Changing a nanobody against a fungal peptidylprolyl isomerase

The starting design is a 125-residue nanobody modelled against a fungal peptidylprolyl isomerase. All structures and shifts in binding described here come from computation, and none has been checked by experiment.

Target sequence: MVNLTIEYLRHGDGVFFPKPGDAVKIHYTGKLQSGLVFDSSVERNDAFIMIIGRGRAIRGWEEAILQISLGSKVLLTVPPELAYGSRGFPPHIPPNATLLFEVELLELNGLGYTDPISTVGNGSHA

Starting nanobody: DVQLVESGGGLVNPGGSLRLSCAASGRSISTYTMGWFRQAPGKEREFVVAINPSGGTADAVSLEGRFTISRDNAKNTVYLQINSLRPEDTAVYYCASARRLRRIIVFDDDRFDYWGQGTLVTVSS

Predicted structure:
Amino acid sequence: MVNLTIEYLRHGDGVFFPKPGDAVKIHYTGKLQSGLVFDSSVERNDAFIMIIGRGRAIRGWEEAILQISLGSKVLLTVPPELAYGSRGFPPHIPPNATLLFEVELLELNGLGYTDPISTVGNGSHA
Amino acid sequence: DVQLVESGGGLVNPGGSLRLSCAASGRSISTYTMGWFRQAPGKEREFVVAINPSGGTADAVSLEGRFTISRDNAKNTVYLQINSLRPEDTAVYYCASARRLRRIIVFDDDRFDYWGQGTLVTVSS
């Protein structure tokens, strides 16, 4: 049995986490376990906004995105029970598919991620 | 511009079946993704099932395949077959249409453009 897992590719700010009802702006790439990309906002250059916690996304996303902070980039492993189940979503998703998503939380309620290290700079130098 | 009118709601016994219809007018729905949503009393509206122009379908996993969407493009109509009805299926059921779904993992961000008025399904407890 495969469980939903969240592996960090880059940690976010550790402060601003989505709550149910929040607007989140996301980039993602979805792959089958074979490596076949079935959907990507990155390839389309088309980050999008959704309201999290409203049951409009596959369950794995509804659960996972609430657990990551603004600016996080994660690899999600989503079992079929939290995605498209035994039916799949033809022609893209076969039955009983475990899905891999690279997900980046770009904005939370219009607040964008600013890397604190980048904005601090090193303006104090000798 | 698409107008959607649901019908077929009513009072049913647990374990029964019900078929809802969604008649569309104004434009052909053959190129639209069509979906069913529901809203139980005191709860937020939730996704039930959708069908894309290619015939692909998606349903909420928690509904265990009890909800089946179909379309009849010649009649410009979408159907929702509900089997093994339970008291928790009591809700207003809405038909909705989207001109384009750019994503298959989210049925909210494509912003279903047109919505019906809803039809009430009550499952006796």

Residues are numbered sequentially along each chain, without an antibody numbering scheme. The binder's CDR3 loop lays I104, I105 and V106 in a hydrophobic pocket lined by target residues including Y28, F38, F48, W61, Y84 and F101. On either side, binder R102 and R103 form salt bridges with target D46, and binder D108 forms one with target R56. CDR2 sits by target Y84, R87 and F89, while framework E44 pairs with target R54. Every change is made in the binder, and each candidate is built from and compared with the best design so far.

1. Problem: In CDR3, R102 pairs with target D46 and hydrogen-bonds through its backbone to target R44. I104 lies against target F38, F89, H92 and I93, its backbone bonding to target D39 and Y84. What does R102→H + I104→P do?

Solution: It is predicted to weaken binding and is dropped. The candidate cannot be placed reliably on the target. Proline removes a backbone NH and histidine is mostly uncharged, so either change could be responsible.

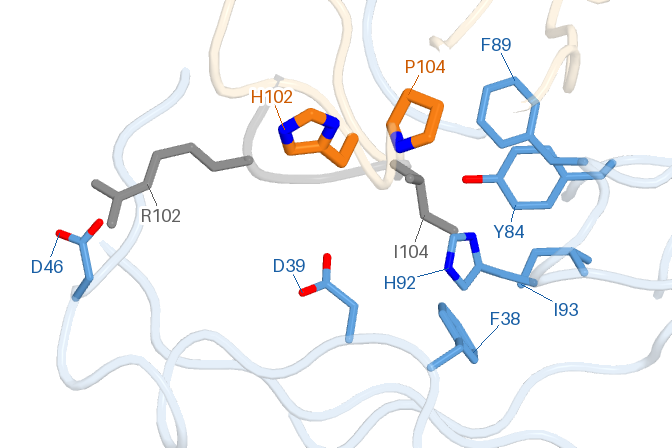
R102→H + I104→P, with old side chains in gray, new ones in orange and target residues, including F38, D46, Y84 and F89, in blue. The close-ups each come from a single predicted structure, whose polar contacts are dashed; the description keeps to bonds found in a majority of the models.

2. Problem: F107 in CDR3 rests on target F89 and makes a backbone-to-backbone hydrogen bond with target R56. How does F107→T fare?

Solution: Predicted binding is much weaker, so F107 stays. No dependable binding geometry emerges. Small, polar threonine probably cannot stand in for the phenyl ring.

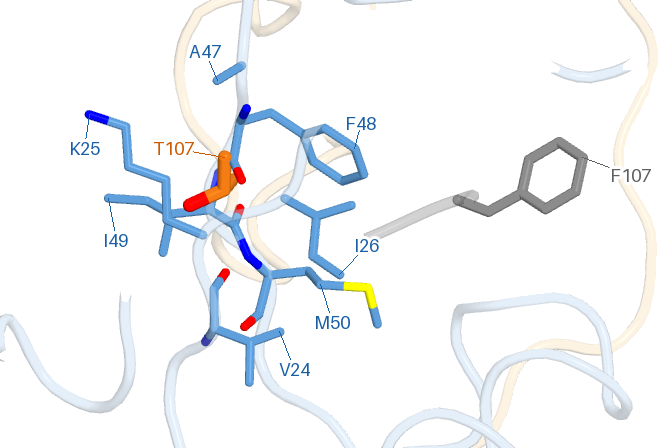
F107→T, with the candidate laid onto the earlier design's pose, near target F48, I49 and M50.

3. Problem: R103 in CDR3 lies against target Y28 and F48 and bonds to target D46, but sits near the like charge of target R44. What follows from R103→Y?

Solution: The candidate ranks about level and is not adopted. The tyrosine meets a different patch, target F38, F89 and H92, while binder I104, I105 and F107 lose contacts with target H92, Y84 and F89, respectively. Gains and losses may cancel.

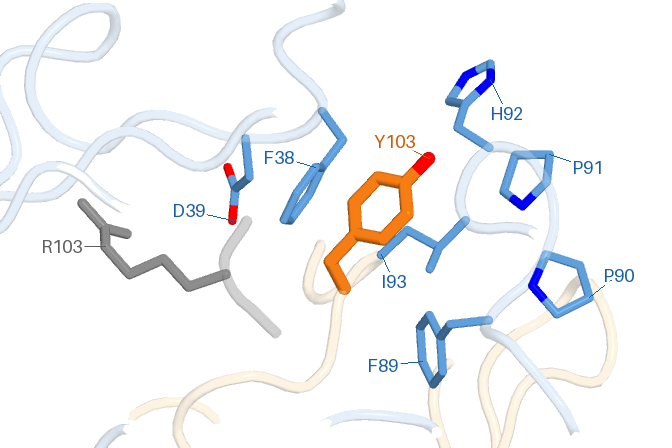
R103→Y, with the old binder laid onto the new pose, near target F38, F89 and H92.

4. Problem: F107→Y adds a hydroxyl to the ring that rests on target F89. What is the effect?

Solution: The change is expected to reduce affinity sharply and is discarded. The model finds no convincing placement. Together with the threonine result, this suggests that the position needs a particular nonpolar shape, with little tolerance for a hydroxyl.

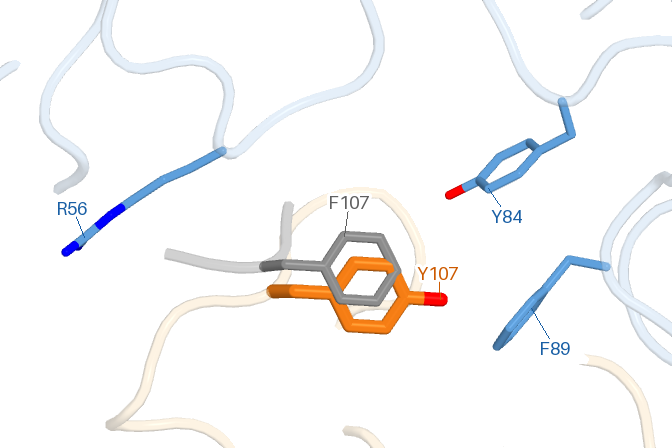
F107→Y beside target R56, Y84 and F89.

5. Problem: A58 in CDR2 touches target Y84 and F89. How does A58→F compare?

Solution: It is predicted to bind more tightly and becomes the best design so far. The ring keeps target Y84, leaves F89 and reaches target A57 and I58, while binder V106 loses its contact with A57. Phenylalanine probably covers hydrophobic surface beyond the reach of a methyl group.

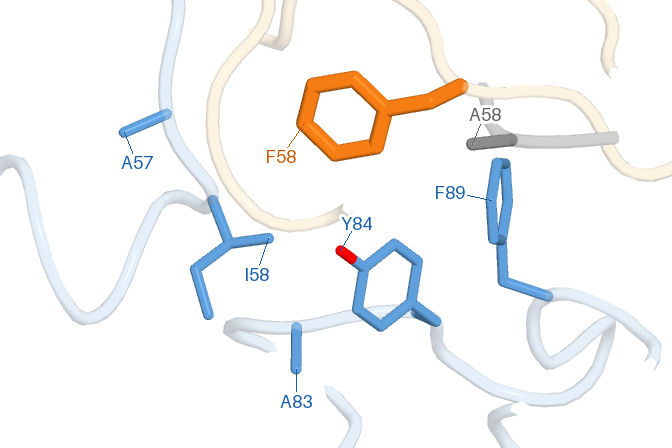
A58→F among target A57, I58, Y84 and F89.

6. Problem: I105 in CDR3 sits among target Y28, I58, W61 and F101, with a backbone-to-backbone hydrogen bond to I58. What happens with I105→G?

Solution: The candidate ranks far lower, and I105 is retained. Its position on the target is uncertain. Glycine would leave the aromatic pocket empty and could also loosen the loop.

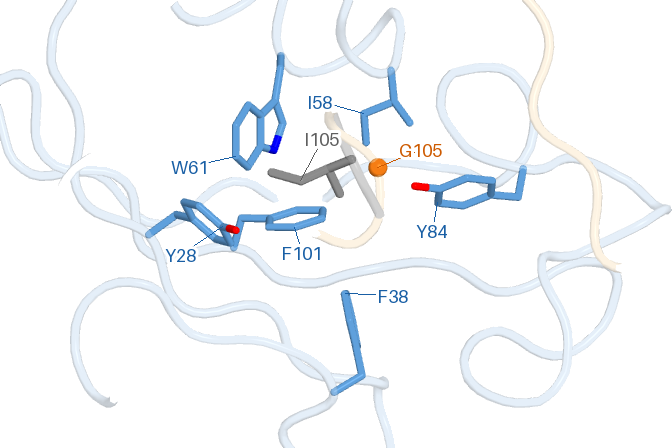
I105→G with target Y28, I58, W61 and F101.

7. Problem: G56 in CDR2 only grazes target F89 and P90. What does G56→A bring?

Solution: Predicted binding is weaker, so the glycine stays. Alanine makes firmer contact with target F89, which does not explain the loss. The loop may need a backbone shape that glycine adopts more easily.

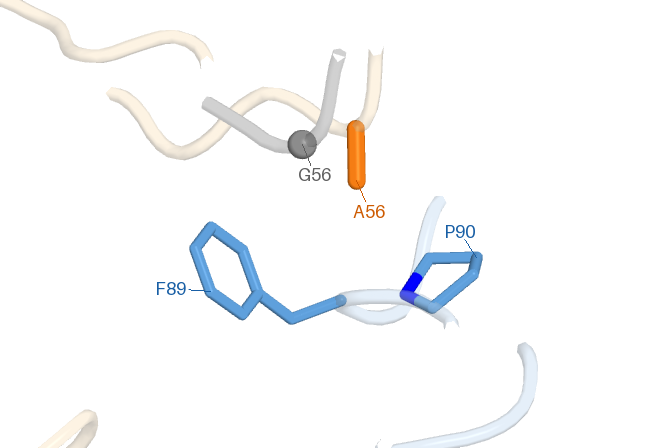
G56→A next to target F89 and P90.

8. Problem: T57 in CDR2 hydrogen-bonds to target R87, and V106 in CDR3 contacts target F48 and M50. How does T57→I + V106→T perform?

Solution: The pair is expected to enhance affinity, and both changes are carried forward. Binder I57 lies along target R87, and binder T106 keeps target F48 and M50 while adding A57. Binder R103 loses its hydrogen bond to the backbone of target D46. Closer packing may account for the gain, but this candidate cannot divide the credit.

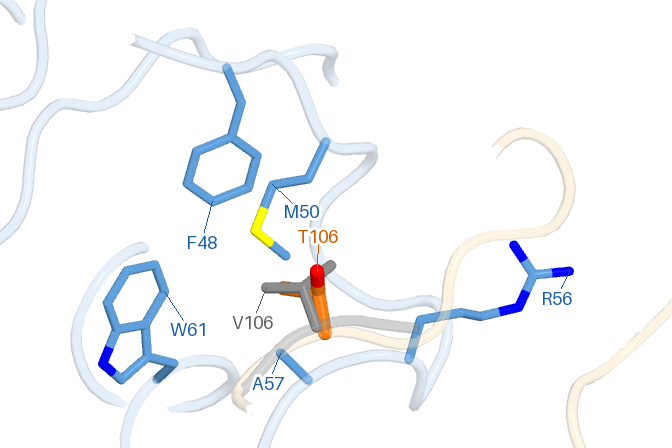
V106→T among target F48, M50, R56, A57 and W61.

9. Problem: R111 in CDR3 has no lasting contact with the target. What comes of R111→Q?

Solution: It is predicted to strengthen binding and joins the best design so far. The glutamine makes no lasting contact either. Elsewhere, binder R102 trades packing against target R44 for a backbone hydrogen bond, binder R103 is no longer close to that like charge, and binder F58 loses target A57. Direct contacts do not explain the gain, which may come from loop shape or reduced positive charge.

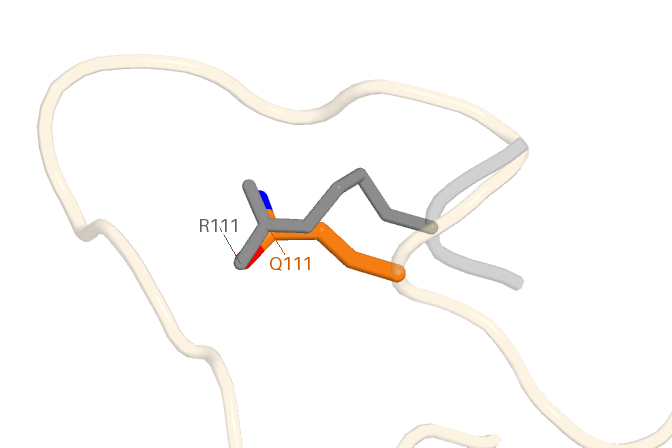
R111→Q, with no target residue close enough to be drawn.

10. Problem: Binder R103 now lies against target Y28 and F48. Where does R103→K rank?

Solution: It ranks lower and is set aside. Lysine keeps target F48 but loses Y28. Since tyrosine held level here earlier, a broad, flat side chain may matter more than positive charge.

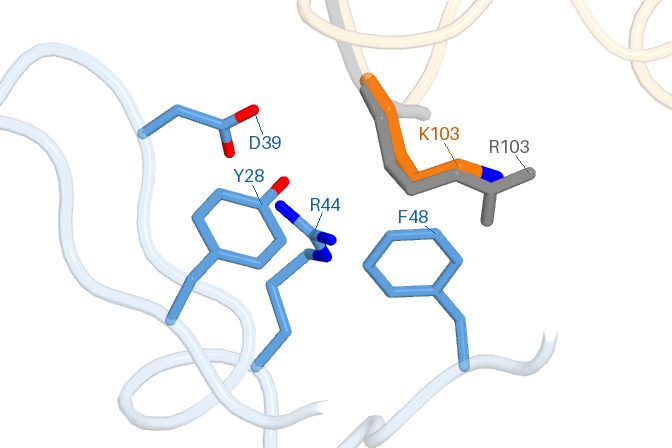
R103→K near target Y28, D39, R44 and F48.

11. Problem: Binder R102 has a salt bridge to target D46 and a backbone hydrogen bond to target R44. What does R102→I do?

Solution: Predicted binding is essentially unchanged, and R102 stays. Isoleucine keeps the backbone bond and leans on target R44. The salt bridge appears replaceable, perhaps because the new packing compensates.

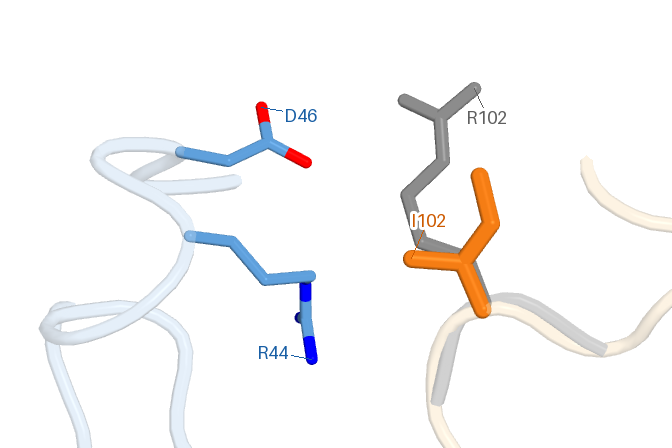
R102→I beside target R44 and D46.

12. Problem: Binder I57 lies along target R87 and bonds to it through the backbone, while binder F58 contacts target I58 and Y84. How does the reversion I57→T + F58→A fare?

Solution: It is predicted to bind far more weakly and is not kept. The threonine only brushes target G88 and F89, and the alanine touches F89. Binder R103 also loses target Y28, and binder T106 loses target M50. Weaker CDR2 support may unsettle CDR3.

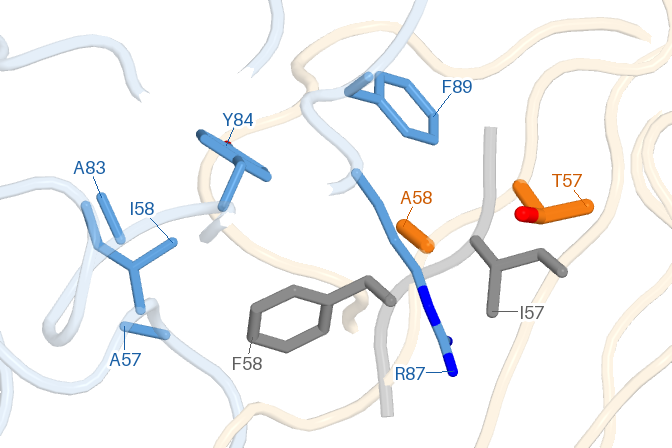
I57→T + F58→A near target I58, Y84, R87 and F89.

13. Problem: What if I57→T alone replaces the isoleucine lying along target R87?

Solution: The candidate ranks about the same, so I57 remains. Threonine hydrogen-bonds to target R87, apparently an even trade. This points to F58→A as the main cause of the previous loss. It also hints that V106→T drove the gain in candidate 8, although that change is never tested alone.

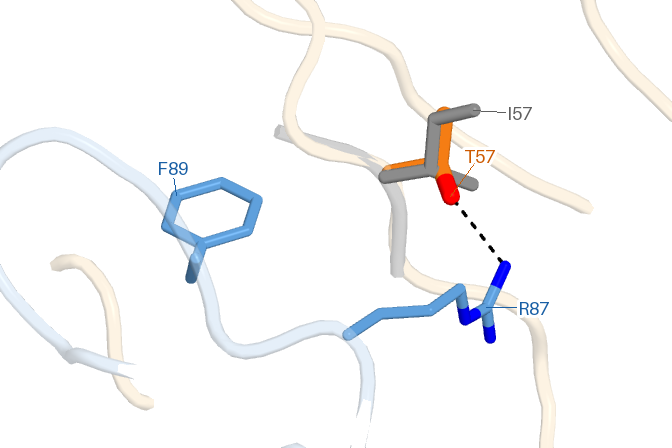
I57→T with target R87 and F89.

14. Problem: In CDR3, I105 fills the pocket of target Y28, W61 and F101, and D109 forms a salt bridge with target R56. What results from I105→V + D109→E?

Solution: Expected affinity hardly moves, and neither change is adopted. Valine keeps the pocket contacts and the backbone bond to target I58, while glutamate only skims target R56. Unlike glycine, a slightly smaller branched side chain seems sufficient, though the two changes could offset each other.

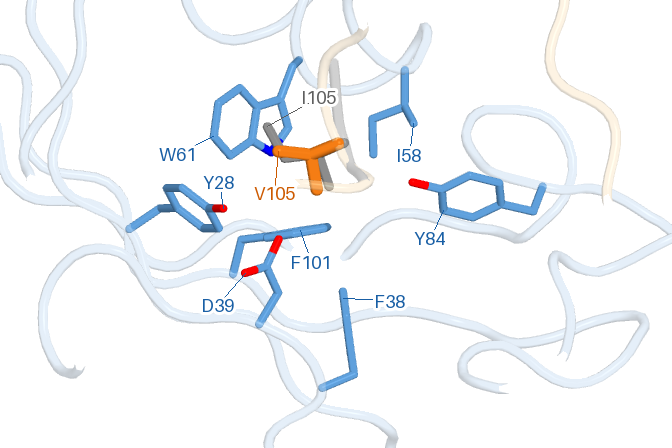
I105→V among target Y28, I58, W61 and F101.

15. Problem: D59 in CDR2 now makes only marginal contact with target R87, as does D108 in CDR3 with target F48, M50 and R56. How does D59→M + D108→K compare?

Solution: The pair is predicted to weaken binding greatly and is dropped. Methionine finds no stable partner, and lysine bonds to the backbone of target I49. Binder F107 and D109 lose their bonds to target R56, while binder R103 leaves target Y28 and nears the like charge of target R44. Removing acids and adding a base near target arginines is plausibly unfavorable, but neither change is isolated.

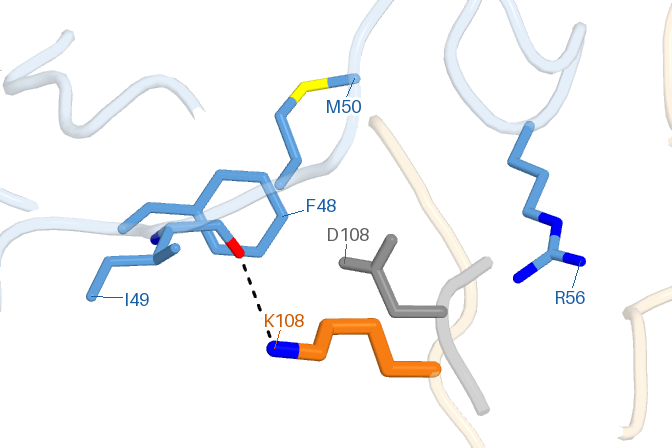
D108→K near target F48, I49, M50 and R56.

16. Problem: Binder D59 lightly touches target R87, and binder T106 nestles against target F48, M50 and A57. What is the effect of D59→N + T106→R?

Solution: Predicted binding is far weaker, and both changes are discarded. The candidate has no trustworthy pose. Arginine may be too large and charged for a site that accepts valine and threonine, and losing the charge of D59 could also contribute.

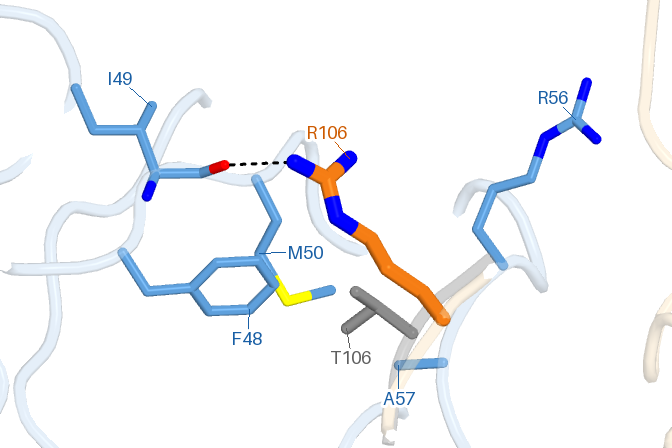
T106→R with target F48, M50, R56 and A57.

17. Problem: Binder D108 sits at the fringe of target F48, M50 and R56. What does D108→S do?

Solution: It is expected to reduce affinity, so D108 stays. Serine remains loosely beside target R56, and binder R103 regains a salt bridge with target D46. These contacts do not explain the loss. As the lysine candidate also suggests, negative charge near R56 may help even without a close bond.

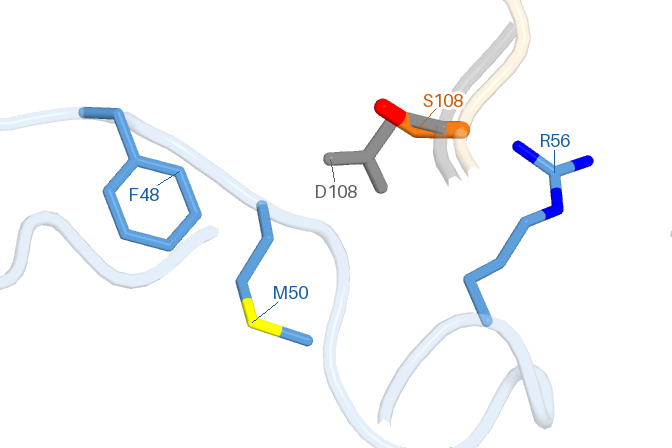
D108→S beside target F48, M50 and R56.

18. Problem: Binder F107 still rests on target F89, its backbone bonded to target R56. How does F107→L fare?

Solution: The candidate ranks much lower and is not kept. Leucine preserves the backbone bond but loses target F89. Binder T106 gains contact with target R56, and binder R103 loses target Y28. With threonine and tyrosine also ranking far lower, the position seems to need both the shape and the nonpolar character of phenylalanine.

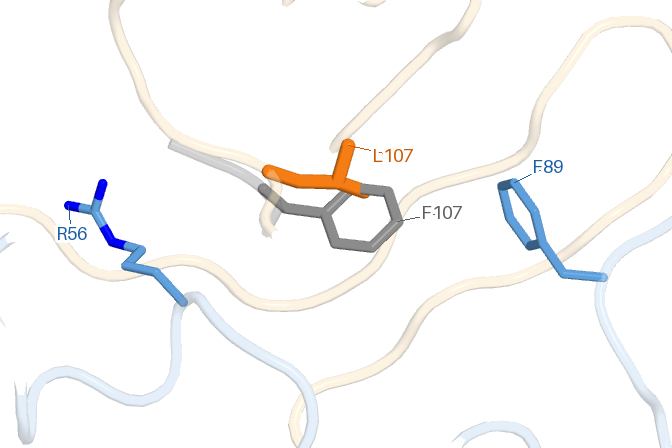
F107→L with target R56 and F89.

The best design overall is candidate 9, which carries T57→I + A58→F + V106→T + R111→Q. It is predicted to bind much more tightly than the starting design, and its modelled interface is moderately confident.

Final nanobody: DVQLVESGGGLVNPGGSLRLSCAASGRSISTYTMGWFRQAPGKEREFVVAINPSGGIFDAVSLEGRFTISRDNAKNTVYLQINSLRPEDTAVYYCASARRLRRIITFDDDQFDYWGQGTLVTVSS

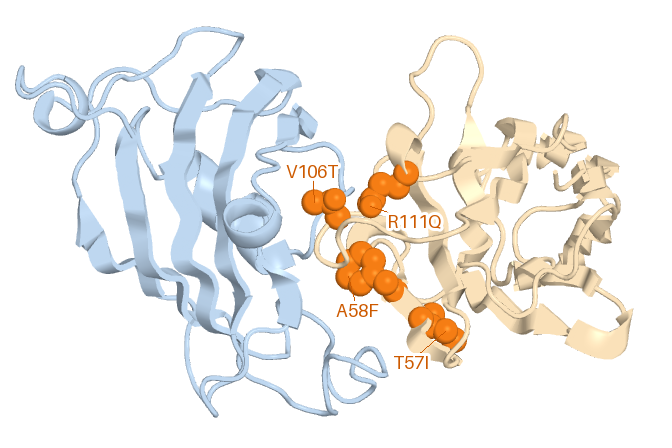
The final complex, with the target in pale blue, the binder in pale orange and side chains that differ from the start as orange spheres.

The predictions favor a hydrophobic CDR3 segment held by backbone hydrogen bonds to target R56, I58 and Y84. Binder I104 covers target F38, F89, H92 and I93. Position 105 suits isoleucine or valine in the pocket of target Y28, W61 and F101, position 106 suits a small branched residue such as threonine beside target F48 and M50, and position 107 favors phenylalanine over every replacement tried. In CDR2, phenylalanine is favored at 58, against target I58 and Y84, and glycine at 56.

Around this core, the predictions prefer arginine or tyrosine to lysine at binder 103, aspartate at 108 near target R56, and glutamine to arginine at 111. Position 57 accepts threonine or isoleucine, and 102 accepts arginine or isoleucine. They disfavor emptying the pocket at 105, shrinking F58 and removing the acid at 108. Proline at 104, arginine at 106 and loss of D59 also warrant caution, although each is seen only alongside another change.